An isoleucine on a β-strand lay at the centre of this site, between a hydrophobic patch and two short helices bearing acidic side chains. The target was a restriction endonuclease from Thermococci, possibly just one domain of it, and the binder was a 125-residue nanobody (VHH). All structures and binding effects described here were predicted by computation, not measured in a laboratory.

Target sequence: MASRSTMVYKALDLGPSLYKPFFDYMHRELKSAENRMLFSRVIEKLFPQQFKMSDVDSVLFKIERNKFGNVIDEKPIAFFELKRKSWRVAERAWANGEIEVNGKQFMRLRRLAKMFNVPYYYFMQVGNYFVVFNVLSVDPSFEVRHENDARDLYAVIPKEEVIVARSVEDLRTDLRILLEKGGL

Starting nanobody: DVQLVESGGGLVQPGGSLRLSCAASGRTFDRYIMGWFRQAPGKEREFVVAIGLLGKTYDAVSLEGRFTISRDNAKNTVYLQINSLRPEDTAVYYCASIFVLNKKNIRDPSEYDYWGQGTLVTVSS

Backbone model:
């Protein structure tokens, strides 16, 4: 950890003879989820309070083919966010008929969905359950919670507005319905 | 994918009550928001009431709570209880559904994917 932080710091203060090793390092390291997190922290550390890095976990494209079977177009038709939460973390909201997600992230996903005019499906595994919602189809309330001088924003979504799948087979069925409405 | 069939319409006297049913066929009824709309002769289809997956209801304010929706997921059926019937309630009543992940405005009939054929309620005056 400390050697990686030191290396990144020195790489950002490099002369020409060190550019290639820095970019080789970044290329190799960005392939892993751990190093994508390190890259994000470097960006946020270099430019405090100016930028936030966020991922899109998956994009679904609809493929158009000509009569010979060749792909002639690919159009994005949906985005996906994939989460896993332990039952311990989710239990309190669940008992109140609610789902809680990070509020700032939710707002970013909704903004992206609106900009591209496509649904953004949030898939969350909670214990043995799968929770699915479209960020454009829910009407959350937002809660600010203060812990140790930090403000954390939460988006609170009623279970009325989400799908709760109780098994992988239920989830498969729900996905089929979702994709059938996507113009199949 | 979902077929909706309304029943229970008929002729009633003012002040009476009527219970409409909407039987759904197809899979995953418990994933759909269910709504009731009505259309009087010469008028546009209007929102009456809707019910979410877990029983939350959404009412048209102008109907003053005379319309009560319920659902029975075990029977794939939604019900509309109409009380204190008035002549202006005469209309064809439609059951409609929308997949919960497609919801945007539950009061807008253009947002609903599946519709029944309707059942006529006539309130004699």
């Amino acid at each position: 950890m400390a050697s990686r932080s030191t290396m990144v710091y020195k790489a950002l203060d490099l002369g020409p003879s060190l550019y290639k090793p820095f970019f080789d390092y970044m290329h190799r390291e960005l392939k892993s989820a751990e190093n994508r997190m390190l890259f994000s922290r470097v960006i946020e550390k270099l430019f405090p309070q100016q930028f936030k890095m966020s991922d899109v976990d998956s994009v679904l494209f609809k493929i158009e083919r000509n009569k010979f079977g060749n792909v002639i177009d690919e159009k994005p038709i949906a985005f996906f966010e994939l989460k896993r939460k332990s039952w311990r973390v989710a239990e309190r909201a669940w008992a109140n008929g609610e789902i809680e997600v990070n509020g700032k992230q939710f707002m970013r996903l909704r903004r992206l969905a609106k900009m591209f005019n496509v649904p953004y499906y949030y898939f969350m595994q909670v214990g043995n359950y799968f929770v699915v919602f479209n960020v454009l189809s829910v009407d959350p309330s937002f809660e600010v919670r203060h812990e140790n001088d930090a403000r954390d924003l939460y988006a609170v979504i009623p279970k009325e507005e989400v799908i709760v799948a109780r098994s992988v087979e239920d989830l498969r069925t729900d996905l089929r319905i979702l994709l059938e409405k996507g113009g199949l | 994918d979902v077929q909706l069939v309304e029943s229970g319409g008929g002729l009633v006297q003012p002040g009476g009550s009527l219970r409409l049913s909407c039987a759904a066929s197809g899979r995953t009824f418990d994933r759909y928001i269910m709504g009731w709309f009505r259309q009087a002769p010469g008028k546009e289809r209007e929102f009456v009431v809707a019910i979410g997956l877990l029983g939350k209801t959404y009412d048209a304010v102008s109907l003053e709570g005379r319309f009560t929706i319920s659902r029975d997921n075990a029977k794939n059926t939604v019900y509309l209880q109409i009380n204190s019937l008035r002549p202006e309630d005469t209309a064809v009543y439609y059951c409609a559904s929308i997949f919960v992940l497609n919801k945007k405005n539950i009061r807008d009939p253009s947002e609903y994917d599946y519709w029944g054929q309707g059942t006529l309620v006539t309130v004699s005056s």

Numbering runs sequentially along each chain and follows no antibody scheme. All substitutions were in the nanobody, and each design was compared with its parent sequence, the best one up to that point.

## Design 1: Thr28Gln

With Thr28Gln in CDR1, computed binding went up. Threonine had only rested against the target's Ile177. Glutamine kept that contact, added Thr173, and hydrogen-bonded to Asp170 and Asp174, while the binder's Arg31 gained a salt bridge to Asp170. A longer side chain ending in an amide probably suited this acidic helix, and the design became the parent sequence.

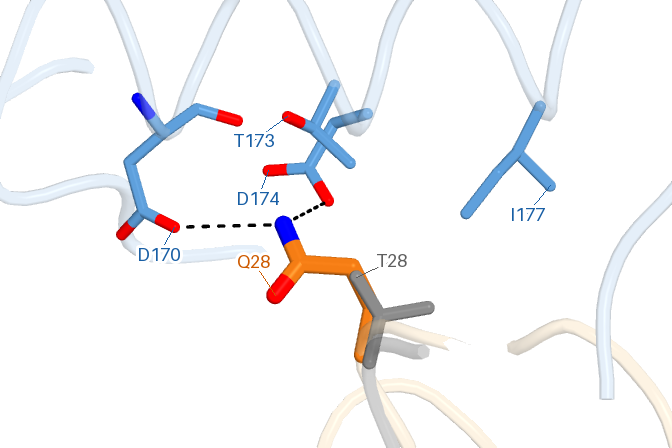
Thr28Gln beside target Asp170, Thr173, Asp174 and Ile177, with the old side chain gray, the new one orange and target residues blue. Dashes in these pictures mark polar contacts in a single prediction; the text follows the consensus of the predictions, so the two can differ.

## Design 2: Arg31Lys

Arg31Lys, also in CDR1, sent computed binding sharply down. Arginine had lain against target Ile163 and Asp174 and formed salt bridges with Asp170 and Asp174. Lysine kept the Ile163 contact and the Asp174 bridge, but both it and the binder's Gln28 lost hold of Asp170. Positive charge alone was apparently not enough, and arginine stayed.

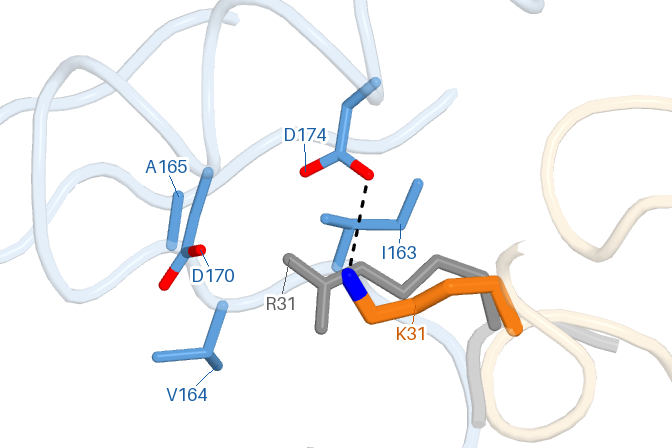
Arg31Lys with target Ile163, Asp170 and Asp174.

## Design 3: Gly55Asp

Computed binding held level after Gly55Asp in CDR2. The glycine backbone had hydrogen-bonded to target Glu160, whereas aspartate made no lasting contact. The binder's Leu53 and Leu54 also lost their backbone bonds to Glu160, although Leu53 now leaned against it. These bonds seemed individually dispensable, but the substitution offered no advantage and was dropped.

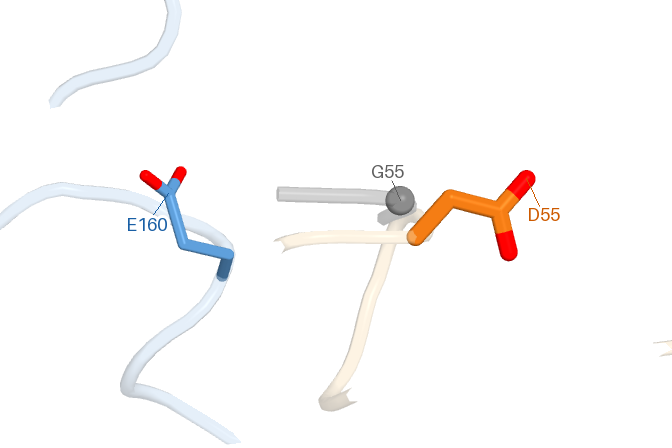
Gly55Asp near target Glu160.

## Design 4: Leu53Ile

Leu53Ile in CDR2 left computed binding about where it was. Isoleucine preserved the backbone hydrogen bond to target Glu160 and added some packing against it. In CDR1, Arg31 lost its salt bridge to target Asp170 with no evident net cost, so that bridge probably did not explain arginine's advantage over lysine. Leucine was retained.

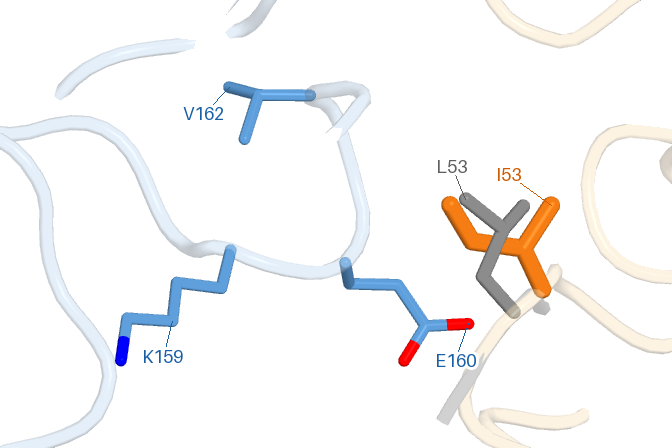
Leu53Ile with target Lys159, Glu160 and Val162.

## Design 5: Arg31Tyr

Computed binding went down steeply with Arg31Tyr. Tyrosine still lay against target Ile163 and Asp174, but offered a neutral hydrogen bond to Asp174 in place of arginine's salt bridges. The binder's Gln28 again lost its bonds to Asp170. Taken with the lysine result, this suggested a need for the guanidinium group, which combines charge with a flat shape and several hydrogen-bond donors. The parent sequence stood.

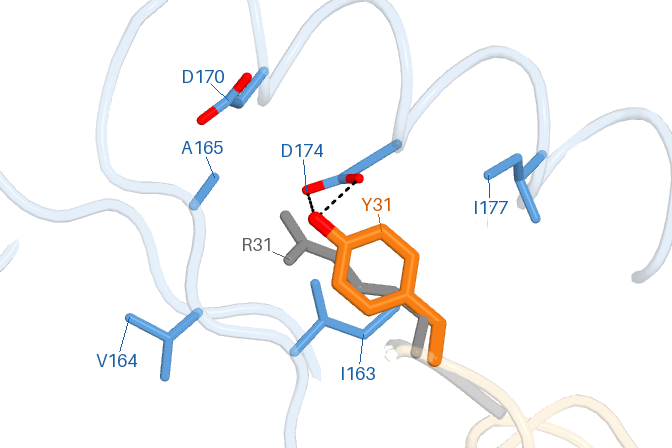
Arg31Tyr with target Ile163, Asp170, Asp174 and Ile177.

## Design 6: Phe99Trp

Phe99Trp in CDR3 raised computed binding. Phenylalanine had sat against target Ile163, Ile177 and Leu178, and tryptophan covered these and reached Lys181 too. The binder's Arg27 shifted from Thr173 to Ile177 and formed a salt bridge with Glu180, while Gln28 gave up its bonds to Asp170. The larger ring plausibly covered more of this nonpolar surface, and it was carried forward.

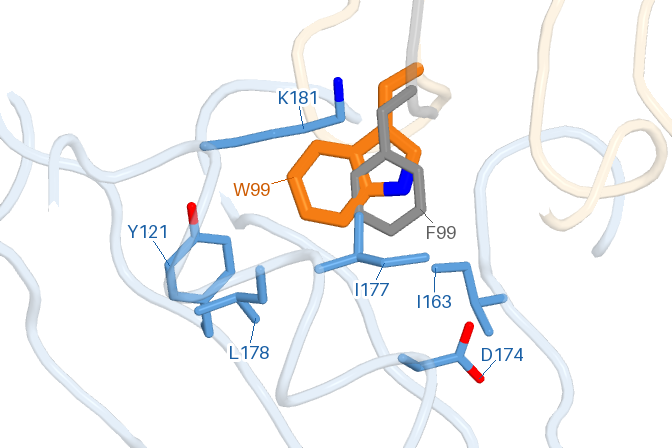
Phe99Trp among target Ile163, Ile177, Leu178 and Lys181.

## Design 7: Trp99Arg + Leu101Pro

The CDR3 pair Trp99Arg + Leu101Pro brought computed binding far down. The complex could not be modelled reliably, so the new contacts were unknown. In the parent sequence, Leu101 had nestled among target Tyr121, Val132, Phe133 and Ile163, its backbone hydrogen-bonded to Asn134 and Ser137. Proline cannot donate a backbone hydrogen bond, and arginine would put a charge on the nonpolar surface that tryptophan had covered. Either could have been responsible, and neither was kept.

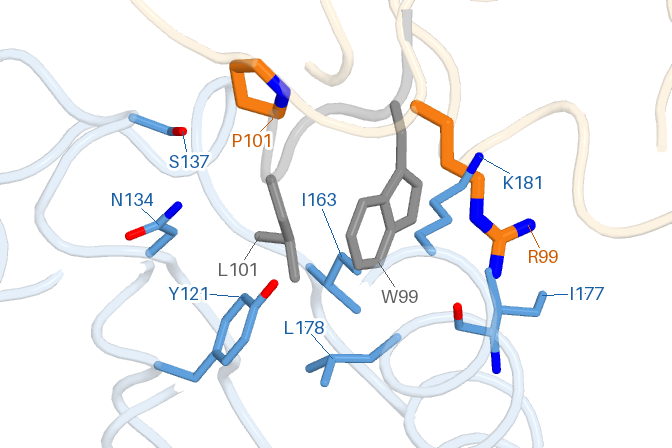
Trp99Arg + Leu101Pro laid onto the earlier design's pose, with target Tyr121, Asn134, Ser137, Ile163, Ile177 and Leu178.

## Design 8: Tyr114Phe

Tyr114Phe, at the end of CDR3, made no appreciable difference to computed binding. Both rings merely grazed target Lys181, so the hydroxyl probably contributed little to the interface. Tyrosine remained.

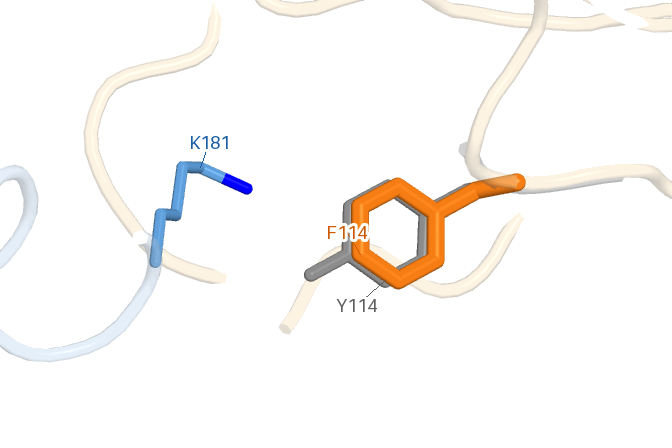
Tyr114Phe near target Lys181.

## Design 9: Leu101Ile

Computed binding went down when Leu101Ile was introduced. Isoleucine met the same hydrophobic target residues and kept the backbone bond to Ser137, but the one to Asn134 disappeared. So did the salt bridge from the binder's Lys103 to target Glu161. Branching next to the backbone may have nudged the loop out of position, and leucine was kept.

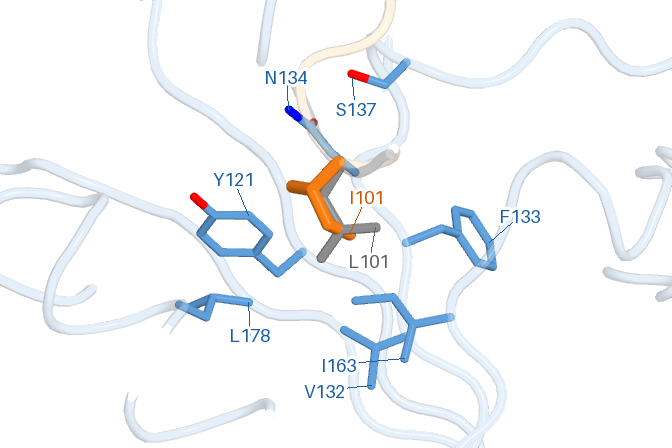
Leu101Ile with target Tyr121, Val132, Phe133, Asn134, Ser137 and Ile163.

## Design 10: Val100Ile + Lys104Arg

Together, Val100Ile + Lys104Arg in CDR3 pushed computed binding up. Isoleucine lay against target Glu161 and Ile163, just as valine had. Lys104 had made no stable contact, and arginine only brushed target Asn117 and Leu136. The contacts gave no clear explanation, and neither substitution was tested alone. Both entered the parent sequence.

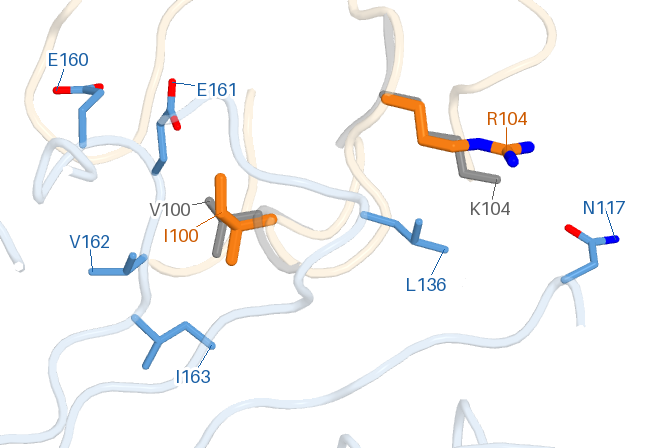
Val100Ile + Lys104Arg with target Asn117, Leu136, Glu161 and Ile163.

## Design 11: Leu53Tyr + Leu54Met

A large fall in computed binding followed Leu53Tyr + Leu54Met in CDR2. Both leucines had made backbone hydrogen bonds to target Glu160, and Leu54 had also packed against Lys159 and Glu160. Tyrosine made no persistent contact, and methionine kept only the Glu160 packing. In CDR1, Arg27 and Gln28 came away from target Ile177, and Arg27 lost its bridge to Glu180. The nanobody may have shifted as a whole, though the cause could not be pinned on either substitution. Both were discarded.

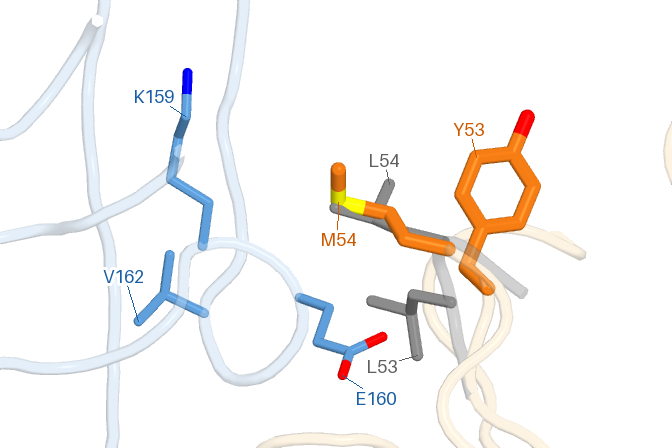
Leu53Tyr + Leu54Met with target Lys159, Glu160 and Val162.

## Design 12: Arg31Leu + Lys56Arg

Arg31Leu + Lys56Arg lowered computed binding markedly. Leucine still touched target Ile163 but could not form the salt bridge to Asp174. In CDR2, arginine reproduced lysine's packing and backbone bond at target Glu160. Given the earlier results at position 31, Arg31Leu was the likelier cause. The parent sequence was unchanged.

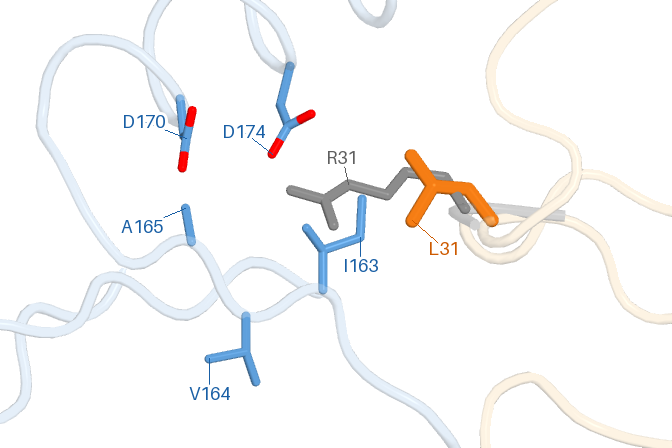
Arg31Leu with target Ile163, Asp170 and Asp174.

## Design 13: Lys56Arg + Arg107Ser

With Lys56Arg + Arg107Ser, computed binding was essentially unchanged. Position 56 again kept its contacts with target Glu160, and neither arginine nor serine at CDR3 position 107 engaged the target consistently. This strengthened the inference that Arg31Leu had caused the previous drop. The pair was not adopted.

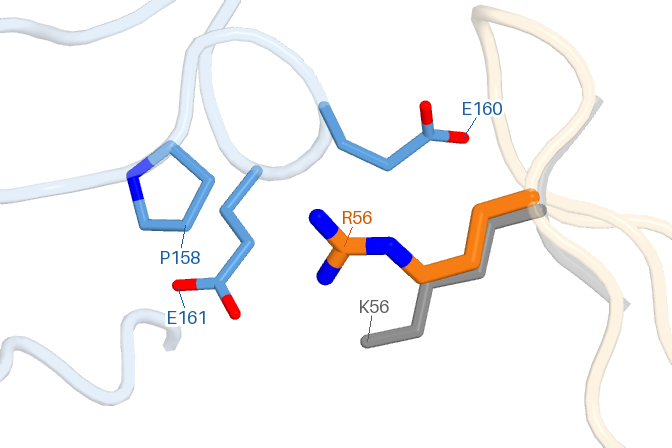
Lys56Arg with target Pro158, Glu160 and Glu161.

## Design 14: Gln28Thr

The reversion Gln28Thr took computed binding down. Threonine touched target Ile177 but lost glutamine's contact with Thr173 and hydrogen bond to Asp174, and the binder's Arg27 let go of Ile177 and Glu180. A salt bridge from binder Asp113 to target Lys181 did not make up the difference. Glutamine's reach seemed to matter even without its earlier bonds to Asp170, and it stayed.

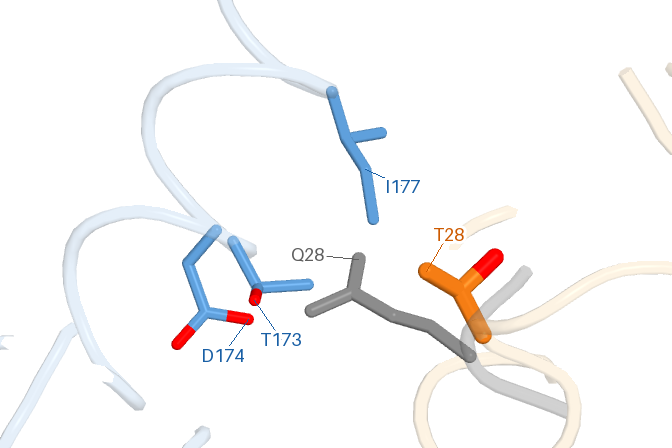
Gln28Thr with target Thr173, Asp174 and Ile177.

## Design 15: Leu54Trp

Computed binding dropped a long way with Leu54Trp. Tryptophan lay against target Glu160 but, like methionine before it, lost the Lys159 contact and the backbone bond. The binder's Leu53 lost its bond to Glu160 too, and Gln28 came off Asp174 and Ile177. Since Gly55Asp had removed the same backbone bonds harmlessly, leucine's fit against Lys159 or the wider rearrangement probably mattered more. Leu54 was retained.

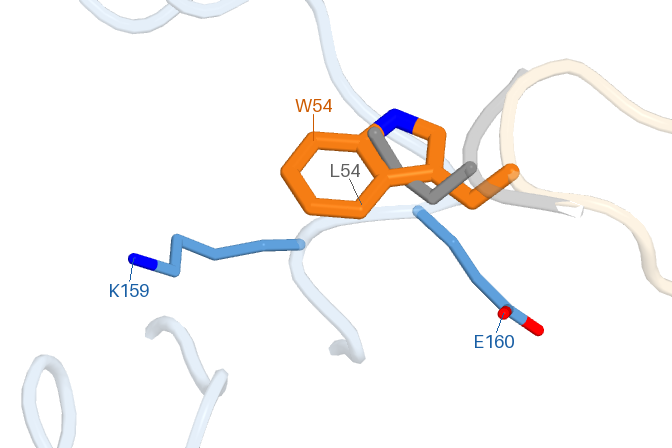
Leu54Trp with target Lys159 and Glu160.

## Design 16: Lys56Arg + Ile106Val

Lys56Arg + Ile106Val gave about the same computed binding as the parent sequence. Arginine kept the contacts with target Glu160 and added a salt bridge to Glu161, while CDR3 position 106 had no regular contact before or after. The extra bridge brought no visible benefit, perhaps because exposed ion pairs compete with water. Neither substitution was kept.

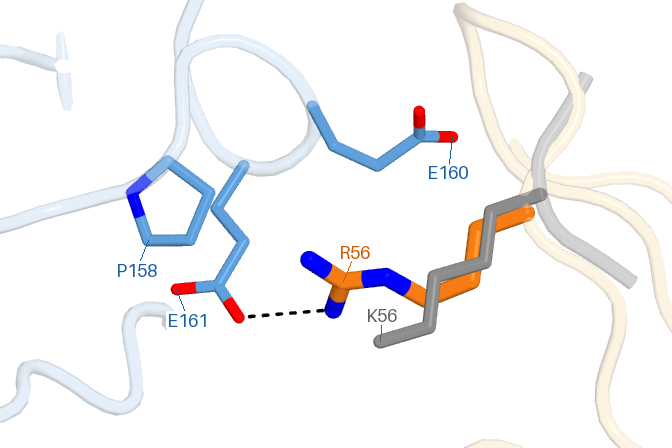
Lys56Arg beside target Pro158, Glu160 and Glu161.

## What the target wanted

The best sequence was design 10, which carried Thr28Gln + Phe99Trp + Val100Ile + Lys104Arg. Its computed binding was far above that of the starting nanobody, and its interface was predicted with moderate confidence.

Final nanobody: DVQLVESGGGLVQPGGSLRLSCAASGRQFDRYIMGWFRQAPGKEREFVVAIGLLGKTYDAVSLEGRFTISRDNAKNTVYLQINSLRPEDTAVYYCASIWILNKRNIRDPSEYDYWGQGTLVTVSS

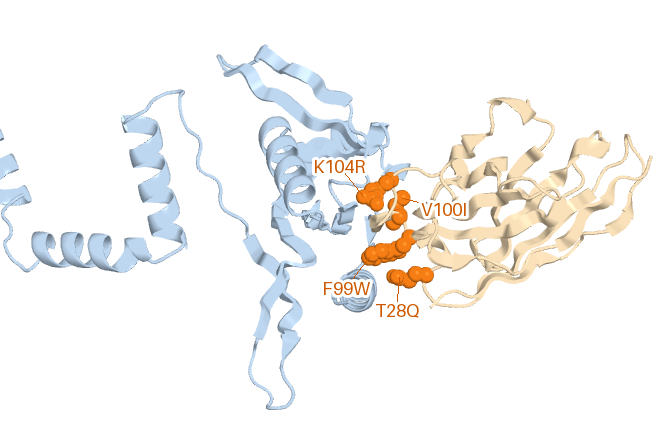
The final complex, with the target pale blue, the binder pale orange and the side chains that differ from the start as orange spheres.

In CDR1, the predictions favored arginine at position 31, between target Ile163 and Asp174, and a long, polar glutamine at 28 to reach Thr173, Asp174 and Ile177. In CDR2, they favored leucine at 54 against target Lys159 and Glu160.

In CDR3, they favored a large aromatic ring at 99, near target Leu178 and Lys181, and leucine at 101, set into the patch around Tyr121 with its backbone bonded to Asn134 and Ser137. Ile100 and Arg104 were supported only as a pair. The binder's Lys103 bridged to target Glu161 but was never varied.

Binder positions 55, 56, 106, 107 and 114 tolerated the substitutions tried, as did 53 with isoleucine. The predictions argued against replacing Arg31, even with lysine, shortening Gln28, putting tryptophan at 54 or isoleucine at 101, and using the pairs Leu53Tyr + Leu54Met or Trp99Arg + Leu101Pro.